# Reading a nanobody interface on a RelE/ParE family toxin

A glutamate projects from a helix beside a valine-rich strand, placing a negative charge at the edge of a nonpolar patch. This site belongs to the target, a type II toxin-antitoxin system RelE/ParE family toxin from Bacteroidota. Every structure and binding verdict here comes from computation, with no experiment behind it.

Target: MKRYTVVVSQTAERELSKLPARTVERIINVLKSLEQNPRPVSCRKLKGYKNLWRFRIGDYRVIYSIDDIILLVDVREAGHRKDIYNKL

Starting nanobody: QVQLQESGGGLVQPGGSLRLSCIASGRTDEIYIMGWFRQVPGKERTFVSGITRILGSTYYVNSVKGRFTISRDRAKNTVYLQMNSLKPEDTAVYYCAAFDPSLRLYYWGQGTQVTVSS

Co-folded model of the target and the binder:
Amino acid sequence: MKRYTVVVSQTAERELSKLPARTVERIINVLKSLEQNPRPVSCRKLKGYKNLWRFRIGDYRVIYSIDDIILLVDVREAGHRKDIYNKL
Amino acid sequence: QVQLQESGGGLVQPGGSLRLSCIASGRTDEIYIMGWFRQVPGKERTFVSGITRILGSTYYVNSVKGRFTISRDRAKNTVYLQMNSLKPEDTAVYYCAAFDPSLRLYYWGQGTQVTVSS
Repeated sequence: MKRYTVVVSQTAERELSKLPARTVERIINVLKSLEQNPRPVSCRKLKGYKNLWRFRIGDYRVIYSIDDIILLVDVREAGHRKDIYNKL
Repeated sequence: QVQLQESGGGLVQPGGSLRLSCIASGRTDEIYIMGWFRQVPGKERTFVSGITRILGSTYYVNSVKGRFTISRDRAKNTVYLQMNSLKPEDTAVYYCAAFDPSLRLYYWGQGTQVTVSS
């Protein structure tokens, strides 16, 4: 079983710092689980984008990419659903 | 740019312990992973251990699992490698490394010699 390295971009880190602490804790737990399975049943691949995926926690969304060759998950954005879809 | 400064190497008997330290300075907000590689003369550098900046997830090469522990002090931008139950095959120059996977760019320290010998 392969283990992925999950990194958080500077943009996503800054966005996480603005979210409620309880929501961040839940997001962090999911991010750690992506090390074992980067494509959980609760995630969705984003149409119209090259290799972007998302999961949600309440009204918040987290966007990430997967590179299966180097086993890397790169967390690109995190925020309220209204803000995330407008930026994409 | 990131500068890395290592310390803690030395000579130790088999079964002994050493603790390596690496202090990062400069533009450290661009570094997503820090860790350790090692090199025996005439061979390439090989991965030993790494830790991610935000999640704090730790990674080890199989030959050191259970003996080495990587940790960090985020306030001091410092990464540590606690090396226990040292074996002669652990003898190498140990390099602190920082990696930005987006740019595929490594920053390296100067290296610190670890020698395990009776």

Numbering runs sequentially along each chain, without an antibody scheme, and the glutamate is target E13. All changes are in the nanobody. Each mutant is built on and compared with the baseline, the best design so far.

## Mutant 1

Binder R53 forms a salt bridge with target E13. Its CDR2 neighbour Y59 rests on target R3 and T5 and hydrogen-bonds to the Y4 backbone. Do R to I at position 53 and Y to N at position 59 make a stronger binder?

Prediction: No, weaker, with no reliable pose. Losing the charge pair or the ring could be responsible.

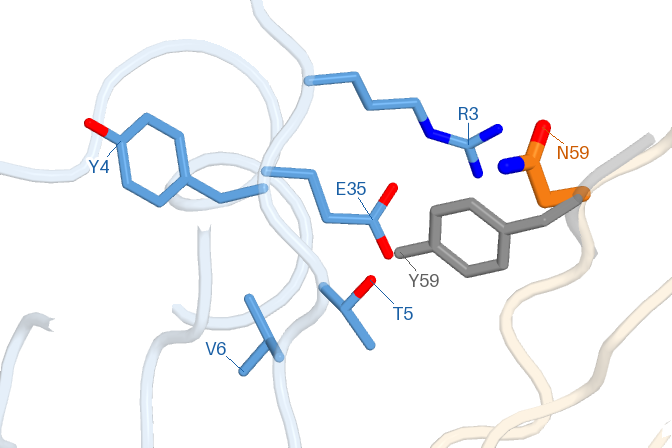
Y to N at position 59 near target R3, Y4 and T5, with the old side chain gray, the new one orange and target residues blue. Only one of the repeated predictions is pictured each time, with dashes for its possible hydrogen bonds; the description keeps to bonds found in a majority of the models.

## Mutant 2

Binder T52, in CDR2, only grazes target T5 and V6. Does T to Y at position 52 leave binding unchanged?

Prediction: No, binding drops sharply, and the model cannot place the binder confidently. There is probably too little room for a ring beside the strand.

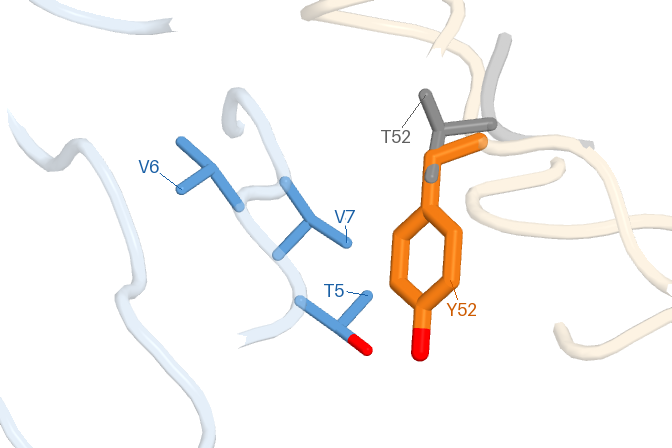
T to Y at position 52, overlaid on the baseline pose near target T5, V6 and V7.

## Mutant 3

Binder S57, in CDR2, hydrogen-bonds to target E35. Does S to R at position 57 hold the target more firmly?

Prediction: No, far less firmly, with no dependable pose. Although arginine complements glutamate in charge, it may be too long to replace serine's short-range bond.

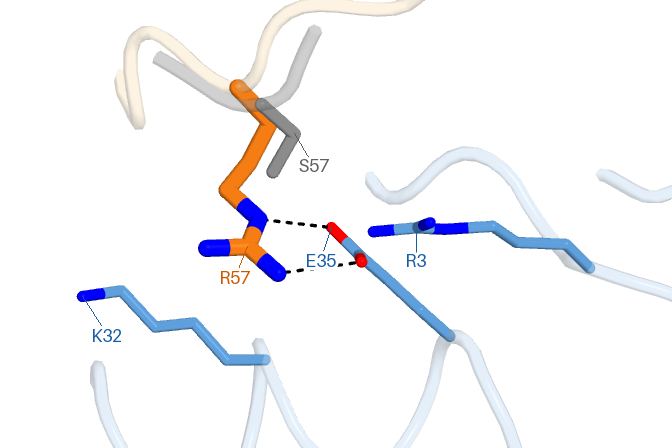
S to R at position 57 near target R3, K32 and E35.

## Mutant 4

Binder P101, in CDR3, lies against target L72. Should we expect P to Y at position 101 to preserve binding or alter it?

Prediction: Alter it, much for the worse. No convincing pose emerges, perhaps because tyrosine is too bulky here.

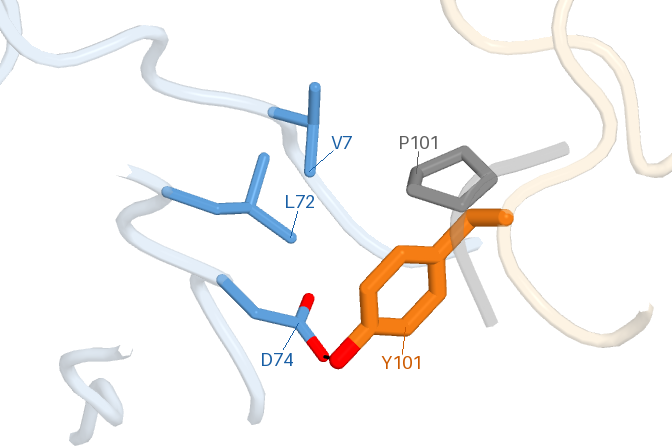
P to Y at position 101 near target V7, L72 and D74.

## Mutant 5

Binder Y32, in CDR1, covers target V7 and S9, while Y59 lies along R3 to T5. Is complex formation favoured by Y to W at position 32 with Y to N at position 59?

Prediction: Strongly disfavoured, leaving the pose uncertain. Tryptophan may crowd the strand, but its effect cannot be separated from the loss of Y59.

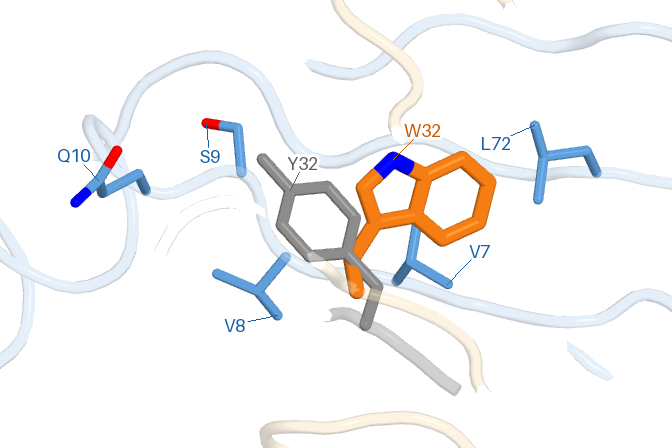
Y to W at position 32 near target V7, V8 and S9.

## Mutant 6

Binder Y59 contacts target R3 and T5 and bonds to the Y4 backbone. Is Y to D at position 59, on its own, an improvement?

Prediction: No, a large step backward, without a trustworthy pose. A negative charge near target R3 apparently cannot replace tyrosine's reach and broad surface.

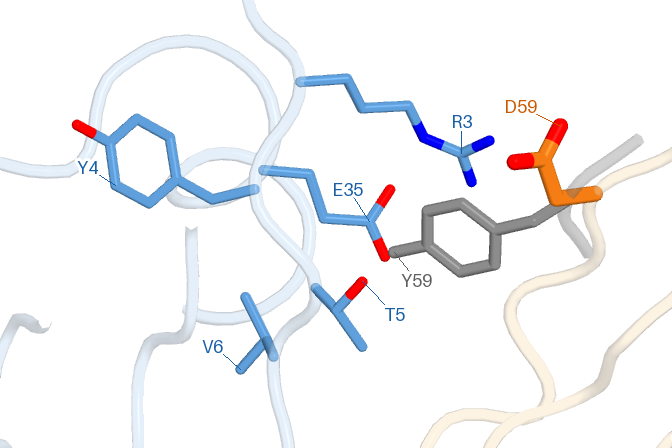
Y to D at position 59 near target R3, Y4 and T5.

## Mutant 7

Binder L55, in CDR2, nestles among target V6, I28 and L31. Does L to Q at position 55 give a stronger binder?

Prediction: No, a far weaker one that finds no clear pose. These nonpolar neighbours likely offer the amide nothing in return for the water it sheds.

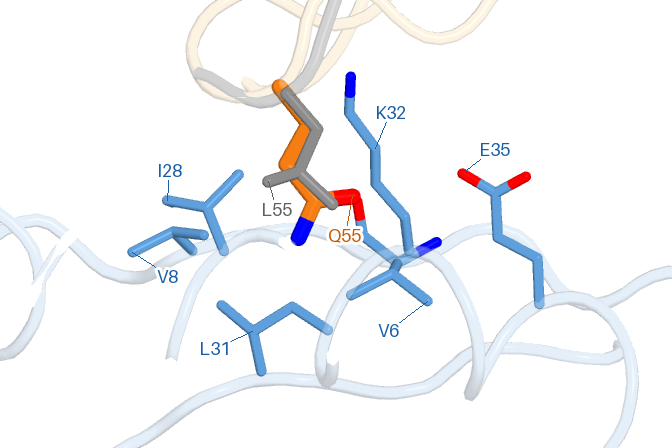
L to Q at position 55, overlaid on the baseline pose near target V6, I28 and L31.

## Mutant 8

Binder S57 bonds to target E35, and Y59 meets R3, Y4 and T5. Is binding unchanged by S to G at position 57 with Y to L at position 59?

Prediction: No, it falls steeply and the pose is unresolved. Both hydrogen-bonding side chains disappear, so either change could be to blame.

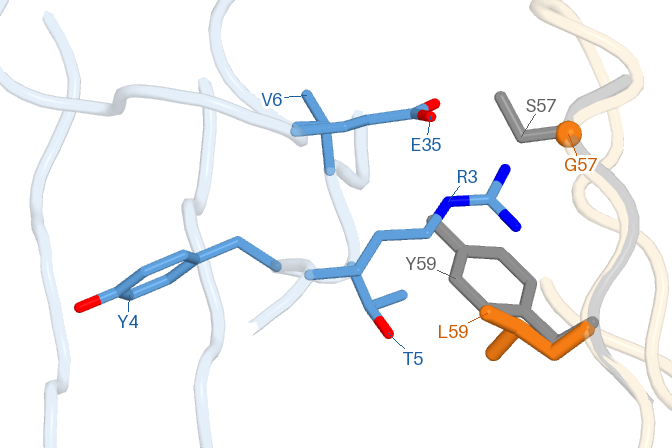
S to G at position 57 and Y to L at position 59, overlaid on the baseline pose near target R3, T5 and E35.

## Mutant 9

Binder I54, in CDR2, touches target V8 and E13, and Y59 bonds to the Y4 backbone. Do I to T at position 54 and Y to F at position 59 tighten the grip?

Prediction: No, they loosen it greatly, leaving no credible pose. Either reduced nonpolar surface at 54 or the missing hydroxyl at 59 might explain this.

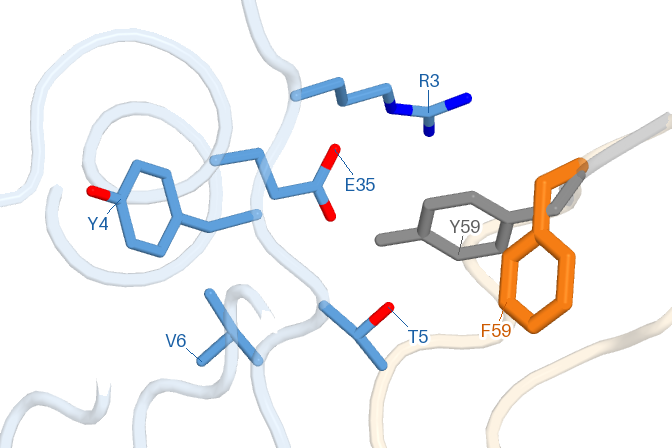
Y to F at position 59, overlaid on the baseline pose near target R3, Y4 and T5.

## Mutant 10

Binder E30, in CDR1, has no steady contact with the target. Should E to I at position 30 leave binding as it is?

Prediction: No, binding improves, and this becomes the baseline. I30 makes no steady contact either, but binder Y32 now reaches target V8. The benefit may be indirect, through loop shape.

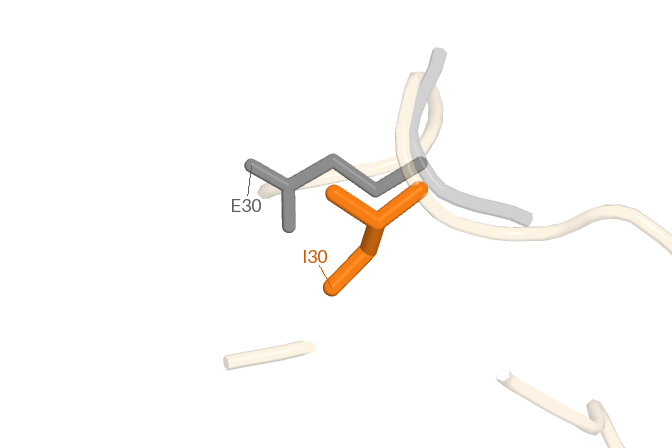
E to I at position 30, with no target residue close enough to draw.

## Mutant 11

Binder Y32 now lies on target V7, V8 and S9, while P101 just brushes V7 and L72. Do Y to N at position 32 and P to V at position 101 favour the complex?

Prediction: Favoured, and both are carried forward. N32 retains only target V7, V101 settles against V7 and L72, and binder framework residue R74 loses a salt bridge to E13. Valine may fit where tyrosine seemed too large, but neither change can be credited alone.

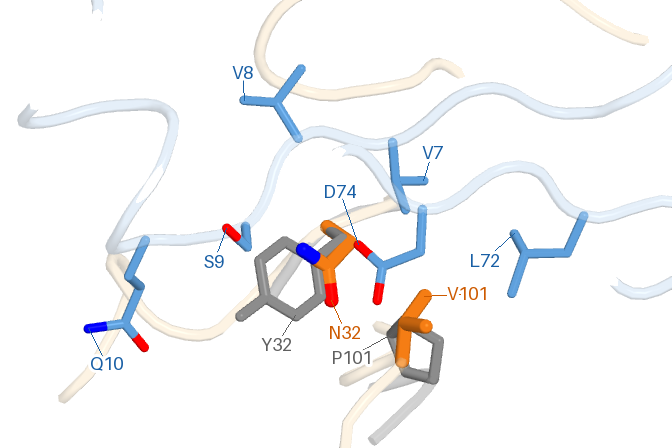
Y to N at position 32 and P to V at position 101 near target V7, S9 and L72.

## Mutant 12

Binder I54 sits against target V8 and E13. Does I to F at position 54 improve on the baseline?

Prediction: Yes, and it becomes the new baseline. F54 keeps both contacts and adds target L16 and I28, suggesting that the ring fills a hollow between strand and helices. Binder L55 trades I28 for K32, and V101 gains target D74.

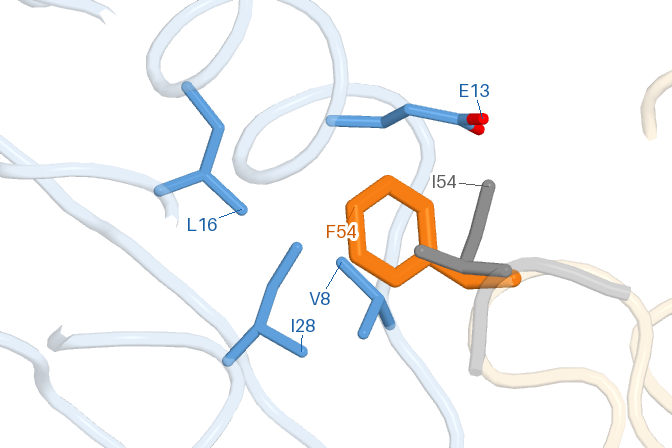
I to F at position 54 among target V8, E13, L16 and I28.

## Mutant 13

Binder F54 spans target V8, E13, L16 and I28. Does F to M at position 54 strengthen binding?

Prediction: No, it weakens it. M54 misses target I28, which binder L55 regains. Binder N32 adds a hydrogen bond to the V8 backbone, while I33 leaves T5. Flexible methionine probably fills the hollow less fully than the ring.

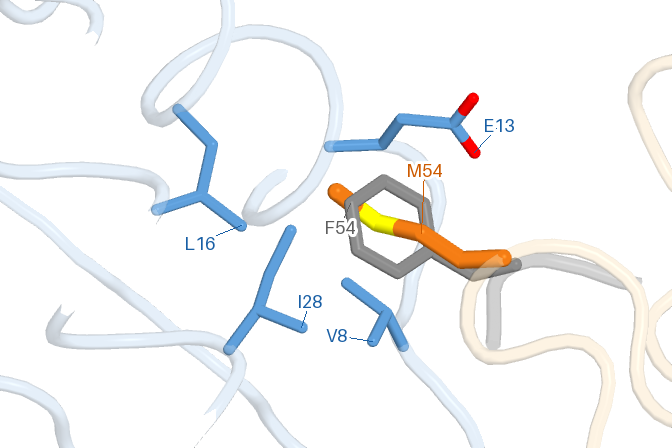
F to M at position 54 among target V8, E13, L16 and I28.

## Mutant 14

Binder D29, in CDR1, hydrogen-bonds to target Q10. Does D to S at position 29 leave binding unchanged?

Prediction: Yes, about the same, so the baseline keeps D29. S29 scarcely reaches Q10, suggesting that this bond contributes little.

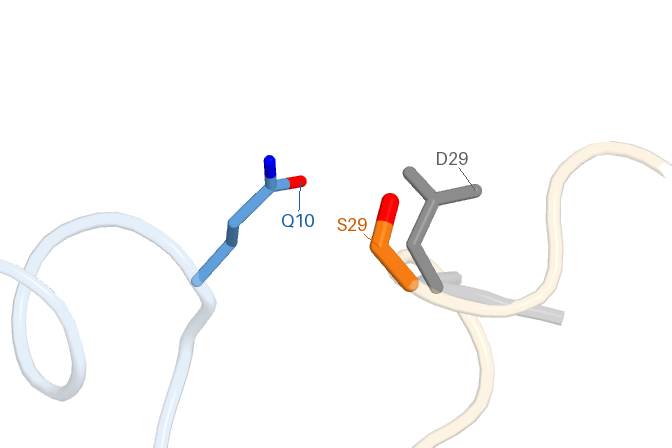
D to S at position 29 near target Q10.

## Mutant 15

Binder Y106, in CDR3, makes no lasting target contact. With Y to D at position 106, is the target held more firmly?

Prediction: No, less firmly. D106 also makes no steady contact. Binder I33 loses target T5 and V101 loses D74, although N32 gains a bond to the V8 backbone. Direct contacts do not explain the result; Y106 may help support its loop.

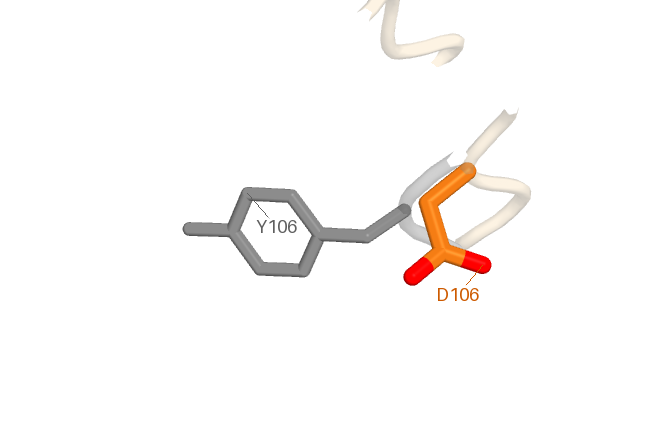
Y to D at position 106, with no target residue close enough to draw.

## Mutant 16

Binder L55 contacts target V6, L31 and K32, and R104 in CDR3 forms a salt bridge with target D67. Should L to R at position 55 with R to I at position 104 leave binding intact?

Prediction: No, it becomes much worse, with no secure pose. A charge in the nonpolar patch would fit the glutamine result, but the lost salt bridge may also matter.

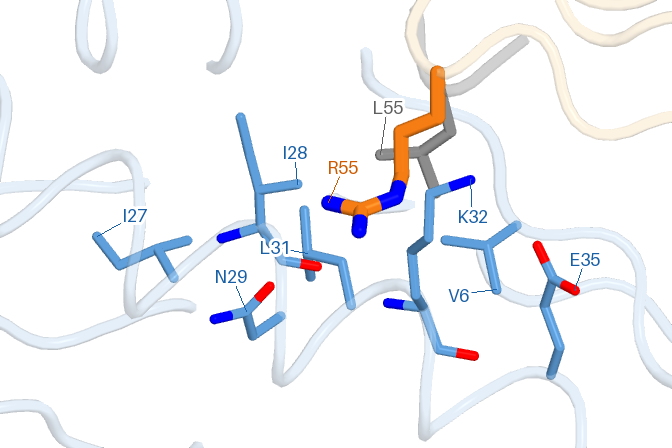
L to R at position 55, overlaid on the baseline pose near target V6, L31 and K32.

## Mutant 17

Binder N32 rests on target V7. Is complex formation favoured by N to I at position 32?

Prediction: Strongly disfavoured. I32 still touches V7, but binder D29, I33 and L55 lose target Q10, T5 and K32, respectively. The branched side chain may distort CDR1 and shift the binder.

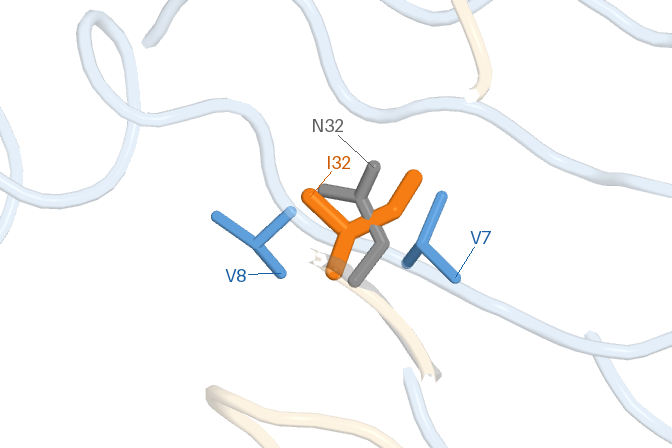
N to I at position 32 near target V7 and V8.

## What the target wants

The best design is mutant 12, predicted to bind far better than the start, with a confidently modelled interface. It carries E to I at position 30, Y to N at 32, I to F at 54 and P to V at 101.

Final nanobody: QVQLQESGGGLVQPGGSLRLSCIASGRTDIINIMGWFRQVPGKERTFVSGITRFLGSTYYVNSVKGRFTISRDRAKNTVYLQMNSLKPEDTAVYYCAAFDVSLRLYYWGQGTQVTVSS

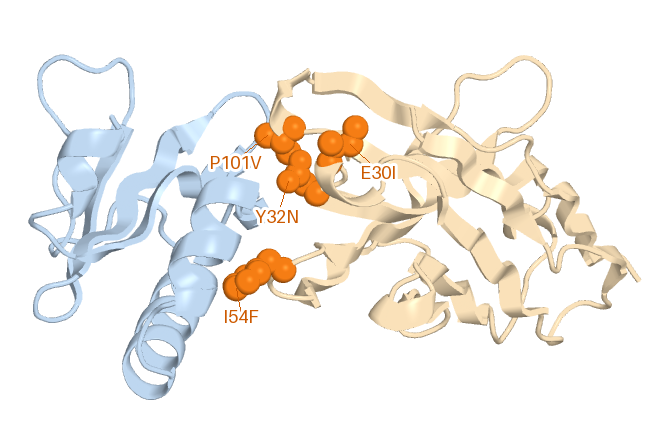
The final complex, with the target pale blue, the binder pale orange and side chains that differ from the start as orange spheres.

The predictions favour a nonpolar centre in CDR2: an aromatic F54 against target V8, L16 and I28, and L55 against V6, L31 and K32. Along the target's strands, they favour binder N32 and V101, tested as a pair, with I33 covering T5 and V7. Away from direct contact, they prefer I30 and Y106.

Around that centre, the favoured design keeps a small S57 bonded to target E35, and T58 and Y59 bonded to R3 and Y4. Binder R53 and R74 pair with target E13 in the final model, and R104 with D67, though no mutant isolates these salt bridges. The bond from binder D29 appears dispensable.

The predictions argue against bulky side chains at binder positions 52, 57 and 101, polar ones at 55, isoleucine at 32 and aspartate at 106. Every mutant that replaces Y59 also fares worse, although only aspartate is tested alone.